# Side-chain swaps in a nanobody against an HTH cro/C1-type domain-containing protein

The target is an HTH cro/C1-type domain-containing protein from Bacillota.

Target sequence: MDYKVQLNKRKTGENIYFLIEQSKYTREDVADYLQLASPRVIYDWENGTKMPSTENLFNLAKLFKVQIEDILAI

Starting nanobody, numbered sequentially along the chain: QVQLAESGGGLVQAGGSLRLSCAASGRTKSISPDGWFRQAPGKERDFVAGISPFNAKTYYADSVKGRFTITRDNYKNTLYLQMDSLKPEDTAVYYCKGRWFDDVYKERERVWGQGTLVTVSS

Predicted starting complex, target first:
């Protein structure tokens, strides 16, 4: 019996943190790009308490010029 | 107290090569060095190369692509930067960066090394 792969919020958050830290963007810049009300949800993603939506993942991938699979972790 | 220590800098002629190393000291298992930055006199610290924590994907500034190679030895918790085909504009103090996650406060802290000077003469 095969089980579906489950995403790891903590490791995904570490990848998001890594990508932002390599960039010249602040968390406010990323929030503005994603049209978020504040950068608070970005900290929640980085800390692994929340997972970005599919739309936010797609746009993060575009912003950093990576694939969604480079952001998501298992 | 955790610190990162860079080594391998020096004076080299244009076209030459250097290999930088970055080792964590102290409570090293909680620190993951993952990137190299550089600062030329009078300029801001700029990204050079990074390696992703969980998929080992490497990233390079456009100015160094094809000339520099970042690698990581997870057993030694050591980060390397192989610098080939060096140019005078590569002259800078090179810094290693890592991060430490503070489980008590749920915060990440940036950890920087002291830097190693690379001078490329024409």
């Amino acid at each position: 019996m095969d089980y579906k792969v489950q995403l790891n919020k903590r490791k995904t958050g570490e990848n998001i943190y890594f990508l932002i830290e390599q960039s010249k963007y602040t968390r406010e810049d990323v929030a503005d790009y994603l049209q978020l009300a504040s950068p608070r949800v970005i900290y929640d993603w980085e800390n692994g308490t929340k997972m970005p939506s599919t739309e936010n993942l797609f746009n993060l991938a575009k912003l950093f010029k990576v694939q969604i699979e480079d952001i998501l972790a298992i | 107290q955790v610190q990162l220590a860079e080594s391998g800098g020096g004076l080299v002629q244009a076209g030459g090569s250097l290999r930088l190393s970055c080792a964590a000291s102290g409570r090293t298992k909680s620190i993951s060095p993952d990137g190299w930055f550089r600062q030329a006199p009078g300029k801001e610290r700029d990204f050079v190369a990074g390696i992703s924590p969980f998929n080992a994907k490497t990233y390079y500034a456009d100015s160094v692509k094809g000339r520099f190679t970042i690698t990581r030895d997870n057993y030694k918790n050591t980060l390397y930067l192989q610098m080939d085909s060096l140019k005078p504009e590569d002259t800078a103090v090179y810094y290693c960066k890592g991060r430490w996650f503070d489980d008590v406060y749920k915060e990440r802290e940036r950890v920087w090394g002291q830097g190693t000077l690379v001078t490329v003469s024409s």

All structures and changes in binding described here come from computation, with none measured.

## Gly50Glu/Arg110Leu

The first mutant is Gly50Glu/Arg110Leu, and its predicted binding worsens sharply. In the starting binder, CDR2 Gly50 grazes target Phe18 and Gln22, while CDR3 Arg110 forms a salt bridge with target Glu21, despite the like charge of target Arg27 nearby. The mutant cannot be placed reliably on the target. Glutamate may crowd Phe18, and leucine cannot keep the salt bridge.

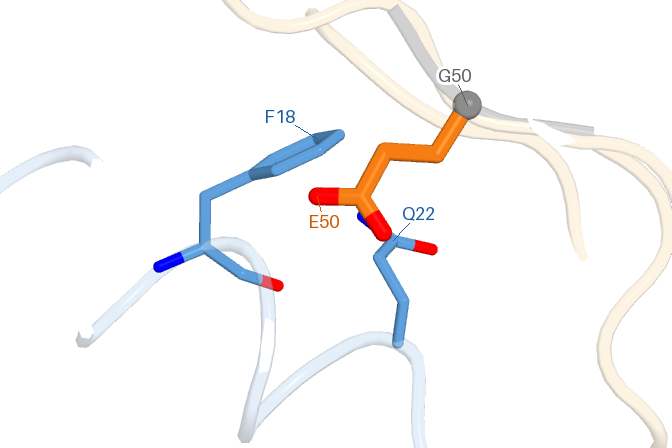
Gly50Glu overlaid on the earlier pose near target Phe18 and Gln22, with the old side chain gray, the new one orange and target residues blue. Each close-up shows one of several predicted models, with close polar atoms joined by dashes; only those that persist from model to model count as bonds in the text.

## Phe54Tyr/Arg110Phe

Phe54Tyr/Arg110Phe pushes predicted binding downward. The binder's Phe54, in CDR2, rests against target Lys11 and Glu14, and tyrosine adds only a hydroxyl to its ring. Phenylalanine at 110 removes the charge that pairs with target Glu21. That is the more drastic change, but no dependable pose emerges to show its effect.

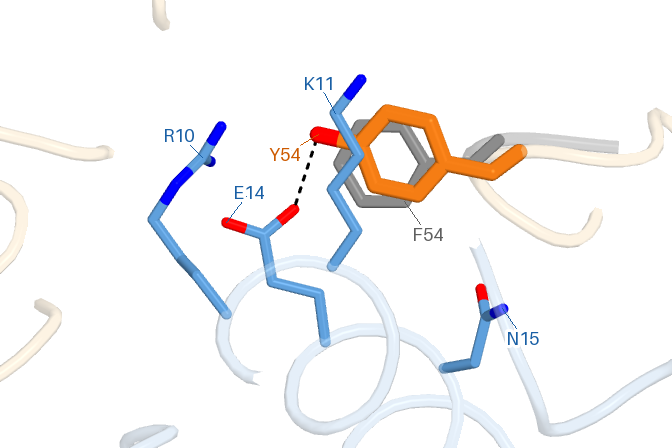
Phe54Tyr with target Arg10, Lys11, Glu14 and Asn15.

## Ile51Leu/Tyr59Trp

Ile51Leu/Tyr59Trp likely disfavors complex formation, and strongly. In the binder's CDR2, Ile51 only brushes target Phe18, whereas Tyr59 lies against a hydrophobic patch of target Phe18, Leu19 and Val66. The mutant's pose is uncertain. Tryptophan may fit this patch poorly, or leucine may alter the loop's shape.

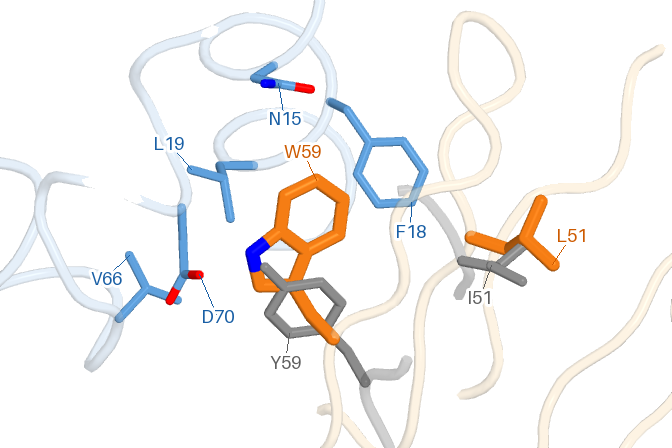
Tyr59Trp and Ile51Leu with target Phe18, Leu19 and Val66.

## Ser52Gly/Phe54Tyr

Predicted binding by Ser52Gly/Phe54Tyr resembles that of the starting design, which remains the best design so far. Glycine gives up the hydrogen bond from binder Ser52 to target Asn15 and most of its contact with target Phe18. Tyr54 sits against target Lys11 and Glu14 as phenylalanine does. Its apparent tolerance here suggests that Arg110Phe causes the earlier decline.

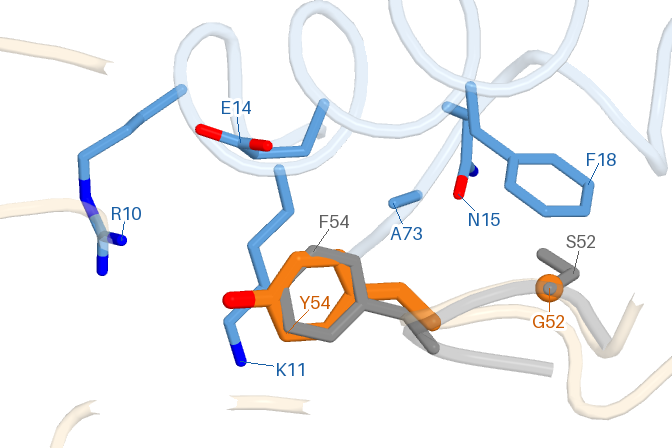
Phe54Tyr and Ser52Gly with target Lys11, Glu14, Asn15 and Phe18.

## Gly50Ile/Ile51Thr

With Gly50Ile/Ile51Thr, modelled binding worsens. Both original binder residues lie at the edge of target Phe18, and the mutant has no trustworthy placement. A branched side chain at 50 may lack room, while threonine makes position 51 smaller and more polar.

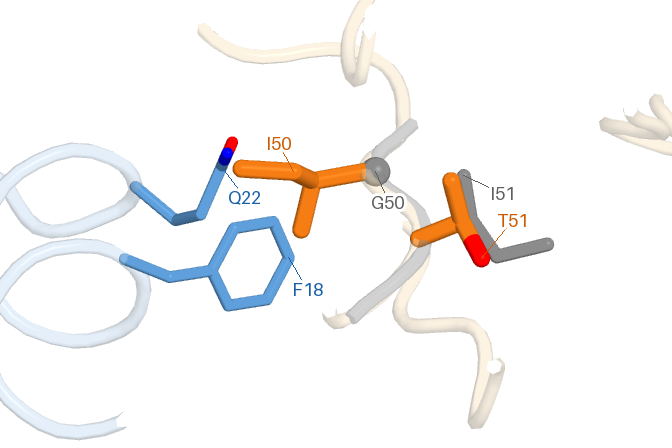
Gly50Ile and Ile51Thr overlaid on the earlier pose, with target Phe18 and Gln22.

## Gly50Arg/Arg108Lys

Gly50Arg/Arg108Lys drives predicted binding steeply downward. The binder's Arg108, in CDR3, forms a salt bridge with target Glu14, leans on Tyr17, and hydrogen-bonds to Asn47 and the Glu46 backbone. Lysine keeps the charge but offers fewer hydrogen-bonding options, and arginine at 50 again adds bulk beside target Phe18. Without a credible pose, either could be responsible.

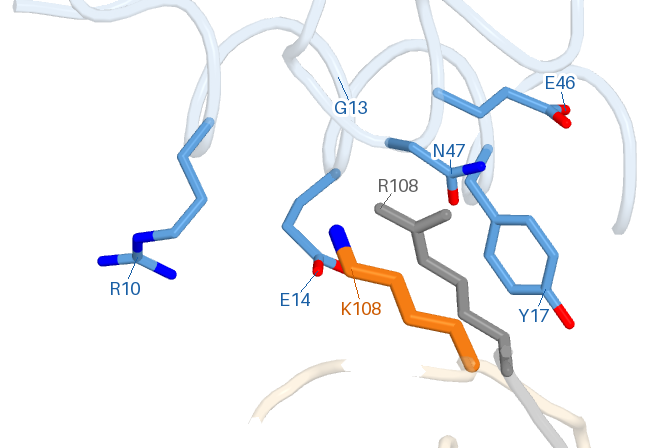
Arg108Lys overlaid on the earlier pose, with target Glu14, Tyr17, Glu46 and Asn47.

## Pro53Arg/Phe101Tyr

Pro53Arg/Phe101Tyr likely favors complex formation and becomes the best design so far. The binder's Pro53, in CDR2, rests on target Phe18, whereas Arg53 engages target Glu14 through a salt bridge and a backbone hydrogen bond. CDR3 position 101 makes no lasting contact with either side chain.

The pose also shifts. Binder framework residue Phe47 gains contact with target Phe18 and Glu21, binder Ser52 trades target Asn15 and Phe18 for Glu14, and binder Phe54 leaves target Lys11. The new charge pair may help, but neither swap is tested alone.

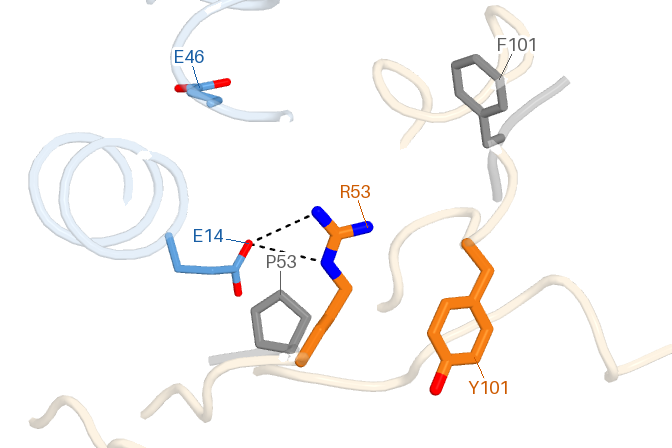
Pro53Arg and Phe101Tyr with target Glu14 and Glu46, the old binder overlaid on the new pose.

## Lys57Asn/Tyr59Gln

Predicted binding by Lys57Asn/Tyr59Gln trails far behind that of the best design so far. In the shifted pose, CDR2 residues Lys57 and Tyr59 both hydrogen-bond to target Asn15, and Tyr59 also lies against Asn15 and Phe18. Asn57 has no persistent contact, Gln59 retains only Phe18, and binder Arg53 loses its bonds to target Glu14. New contacts from binder Asp34 to target Tyr17, and from binder Tyr105 to target Arg40 and Tyr43, apparently fail to compensate.

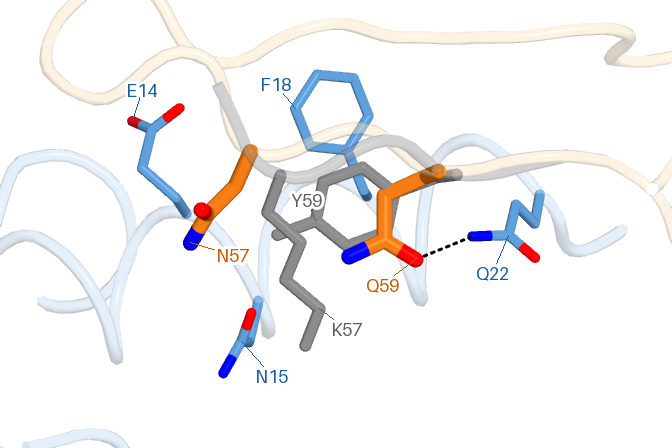
Tyr59Gln and Lys57Asn with target Glu14, Asn15, Phe18 and Gln22.

## Gly50Arg/Arg108Asn

For Gly50Arg/Arg108Asn, computed binding worsens greatly, and no reliable pose is found. The binder's Arg108 only skims target Tyr43 in the best design so far, so it has little contact to lose. Suspicion therefore falls more on arginine at 50, next to target Phe18.

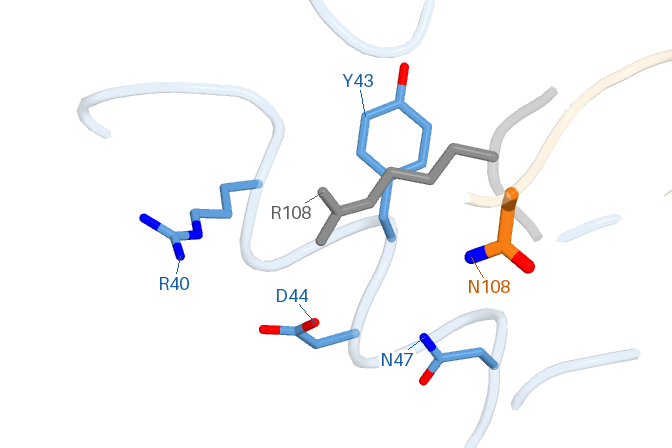
Arg108Asn overlaid on the earlier pose, with target Arg40, Tyr43, Asp44 and Asn47.

## Gly50Tyr/Arg53Pro

Gly50Tyr/Arg53Pro sends predicted binding far downward. Restoring proline at binder position 53 removes the salt bridge to target Glu14, and tyrosine puts a large ring where Gly50 just reaches target Phe18. The pose is unresolved, but the starting design accommodates proline, so crowding at 50 seems the likelier cause.

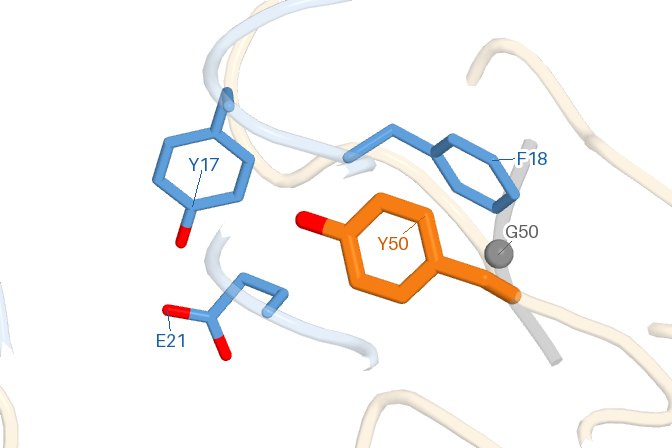
Gly50Tyr with target Tyr17, Phe18 and Glu21.

## Phe54Tyr/Arg108Met

Phe54Tyr/Arg108Met likely favors complex formation and is carried forward on top of Pro53Arg/Phe101Tyr. The binder's Phe54 touches target Arg10 and Glu14, whereas Tyr54 lies against Lys11 and Glu14 and hydrogen-bonds to the latter. Binder position 108 goes from skimming target Tyr43 to lying against Glu14 and Tyr17, with a backbone hydrogen bond to Asn47. The tyrosine hydroxyl plausibly suits the carboxylate, and flexible methionine the aromatic ring, though their shares are unknown.

The pose moves again. Binder Ser52 regains target Phe18, and binder Asn55 and Lys57 engage target Asp70. In the framework, Asp46 loses its salt bridge to target Lys24, and Phe47 leaves target Phe18 and Glu21.

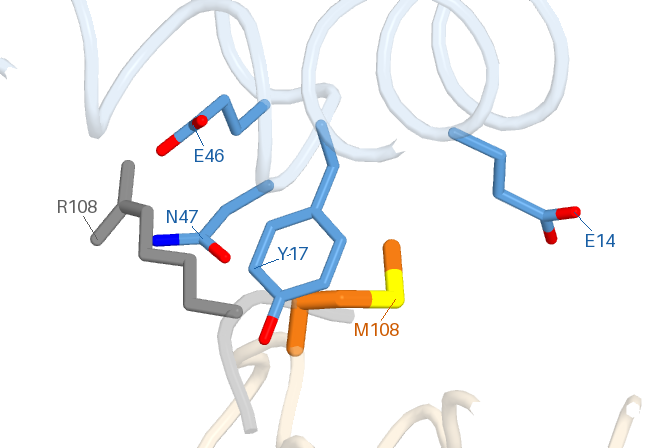
Arg108Met with target Glu14, Tyr17, Glu46 and Asn47, the old binder overlaid on the new pose.

## Ser52Gly/Tyr59Phe

Modelled binding by Ser52Gly/Tyr59Phe falls far short of the best design so far. The binder's Ser52 contacts target Phe18, and its Tyr59 covers target Phe18, Leu19, Gln22 and Val66. The mutant has no dependable pose. Since Ser52Gly is tolerated in an earlier mutant, the Tyr59 hydroxyl may matter, although the backgrounds differ and the preceding contacts show no hydrogen bond from it.

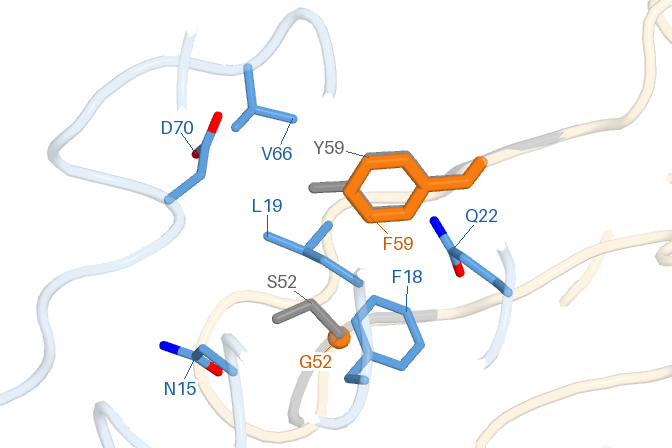
Tyr59Phe and Ser52Gly overlaid on the earlier pose, with target Phe18, Leu19, Gln22 and Val66.

## Gly50Ile/Lys57Val

With Gly50Ile/Lys57Val, predicted binding worsens severely. The binder's Lys57 lies against target Asp70 and forms a salt bridge with it, which valine cannot do. Isoleucine at 50 again adds bulk near target Phe18 and Gln22. Both could contribute, and the mutant's placement is too uncertain to separate them.

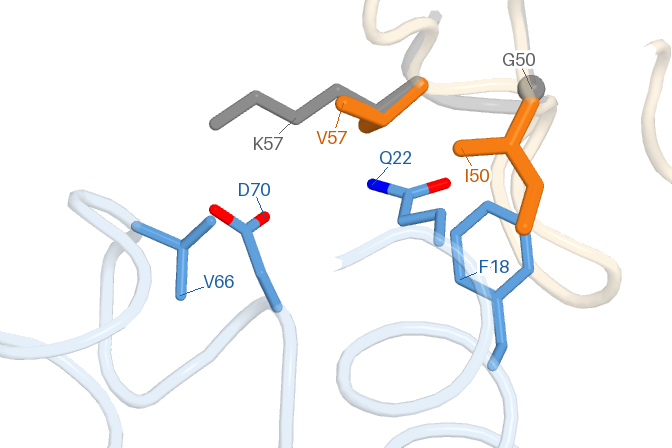
Gly50Ile and Lys57Val overlaid on the earlier pose, with target Phe18, Gln22, Val66 and Asp70.

## Arg53Lys/Tyr59Arg

Arg53Lys/Tyr59Arg pushes expected binding sharply downward. Binder position 53 now only grazes target Glu14, with either side chain. Binder Arg59 keeps contact with target Leu19 and Gln22 and hydrogen-bonds to Gln22 and the Phe64 backbone, but gives up Phe18 and Val66. Binder Asn55 also loses its hydrogen bond to target Asp70. The new polar contacts seem a poor substitute for a ring on this hydrophobic patch.

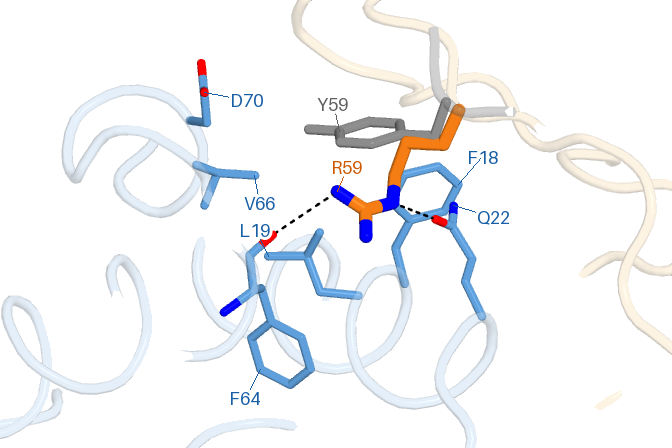
Tyr59Arg with target Phe18, Leu19, Gln22, Phe64 and Val66.

## Arg53Pro/Glu109Ile

Arg53Pro/Glu109Ile likely favors complex formation and becomes the best design so far. The binder's Arg53 hardly reaches target Glu14, while the restored proline settles against target Phe18. CDR3 position 109 only brushes target Tyr17 before and after, so its contacts explain little. Binder Lys97 gains a hydrogen bond to the target Glu21 backbone, and binder Lys57 lies less closely against target Asp70. Renewed contact with Phe18 may help, as may removing a negative charge from a loop facing target glutamates.

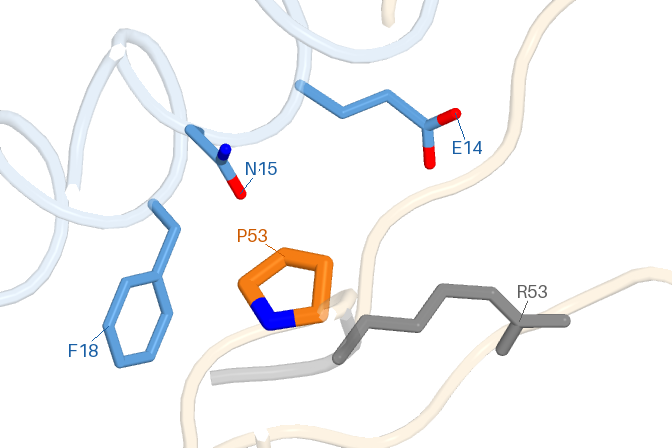
Arg53Pro with target Glu14, Asn15 and Phe18.

## Tyr54Arg/Met108Val

Predicted binding by Tyr54Arg/Met108Val lags far behind that of the best design so far, and no convincing pose emerges. The binder loses the ring and hydroxyl that meet target Lys11 and Glu14, and arginine may be repelled by Lys11. Valine may also be too short to follow Met108 across target Glu14 and Tyr17.

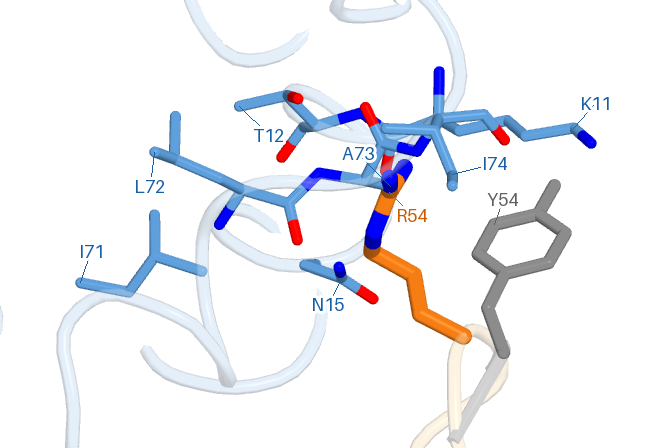
Tyr54Arg overlaid on the earlier pose, with target Lys11, Thr12, Asn15 and Ala73.

## The final design and what the target favors

The best design overall carries Phe54Tyr/Phe101Tyr/Arg108Met/Glu109Ile, with position 53 back to proline. Its interface is modelled confidently, and its predicted binding is far better than that of the starting design.

Final sequence: QVQLAESGGGLVQAGGSLRLSCAASGRTKSISPDGWFRQAPGKERDFVAGISPYNAKTYYADSVKGRFTITRDNYKNTLYLQMDSLKPEDTAVYYCKGRWYDDVYKEMIRVWGQGTLVTVSS

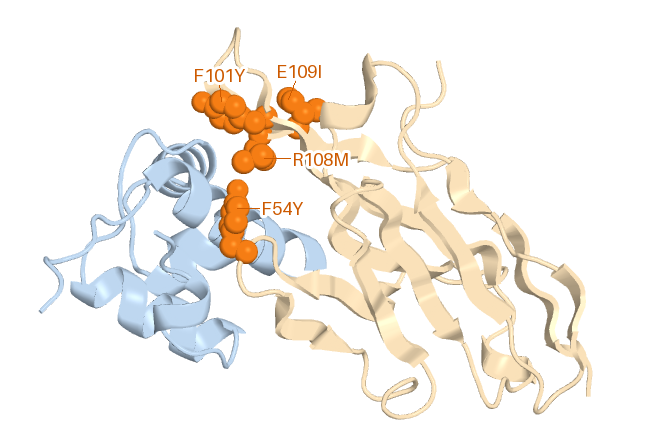
The final complex, with the target pale blue, the binder pale orange and side chains that differ from the start as orange spheres.

The predictions favor a binder that closely surrounds target Phe18, here with Asp34, Ser52, Pro53 and Tyr59. Binder Tyr59 also covers target Leu19, Gln22 and Val66, with binder Phe47 joining it at Gln22. Further along the target helix, the favored binder residues are tyrosine at 54 against Lys11 and Glu14, and a long, flexible methionine at 108 against Glu14 and Tyr17. Binder Tyr101 now rests against target Arg10.

The target's acidic residues are best met by positive or hydrogen-bonding side chains: binder Arg99 at Glu14, Lys97 and Arg110 at Glu21, and Asn55 and Lys57 at Asp70.

The predictions argue against adding a side chain at binder Gly50, replacing Tyr59, removing the charge at 57 or 110, or combining arginine at 54 with valine at 108. Because every mutant carries paired swaps, these preferences for individual positions remain inferences.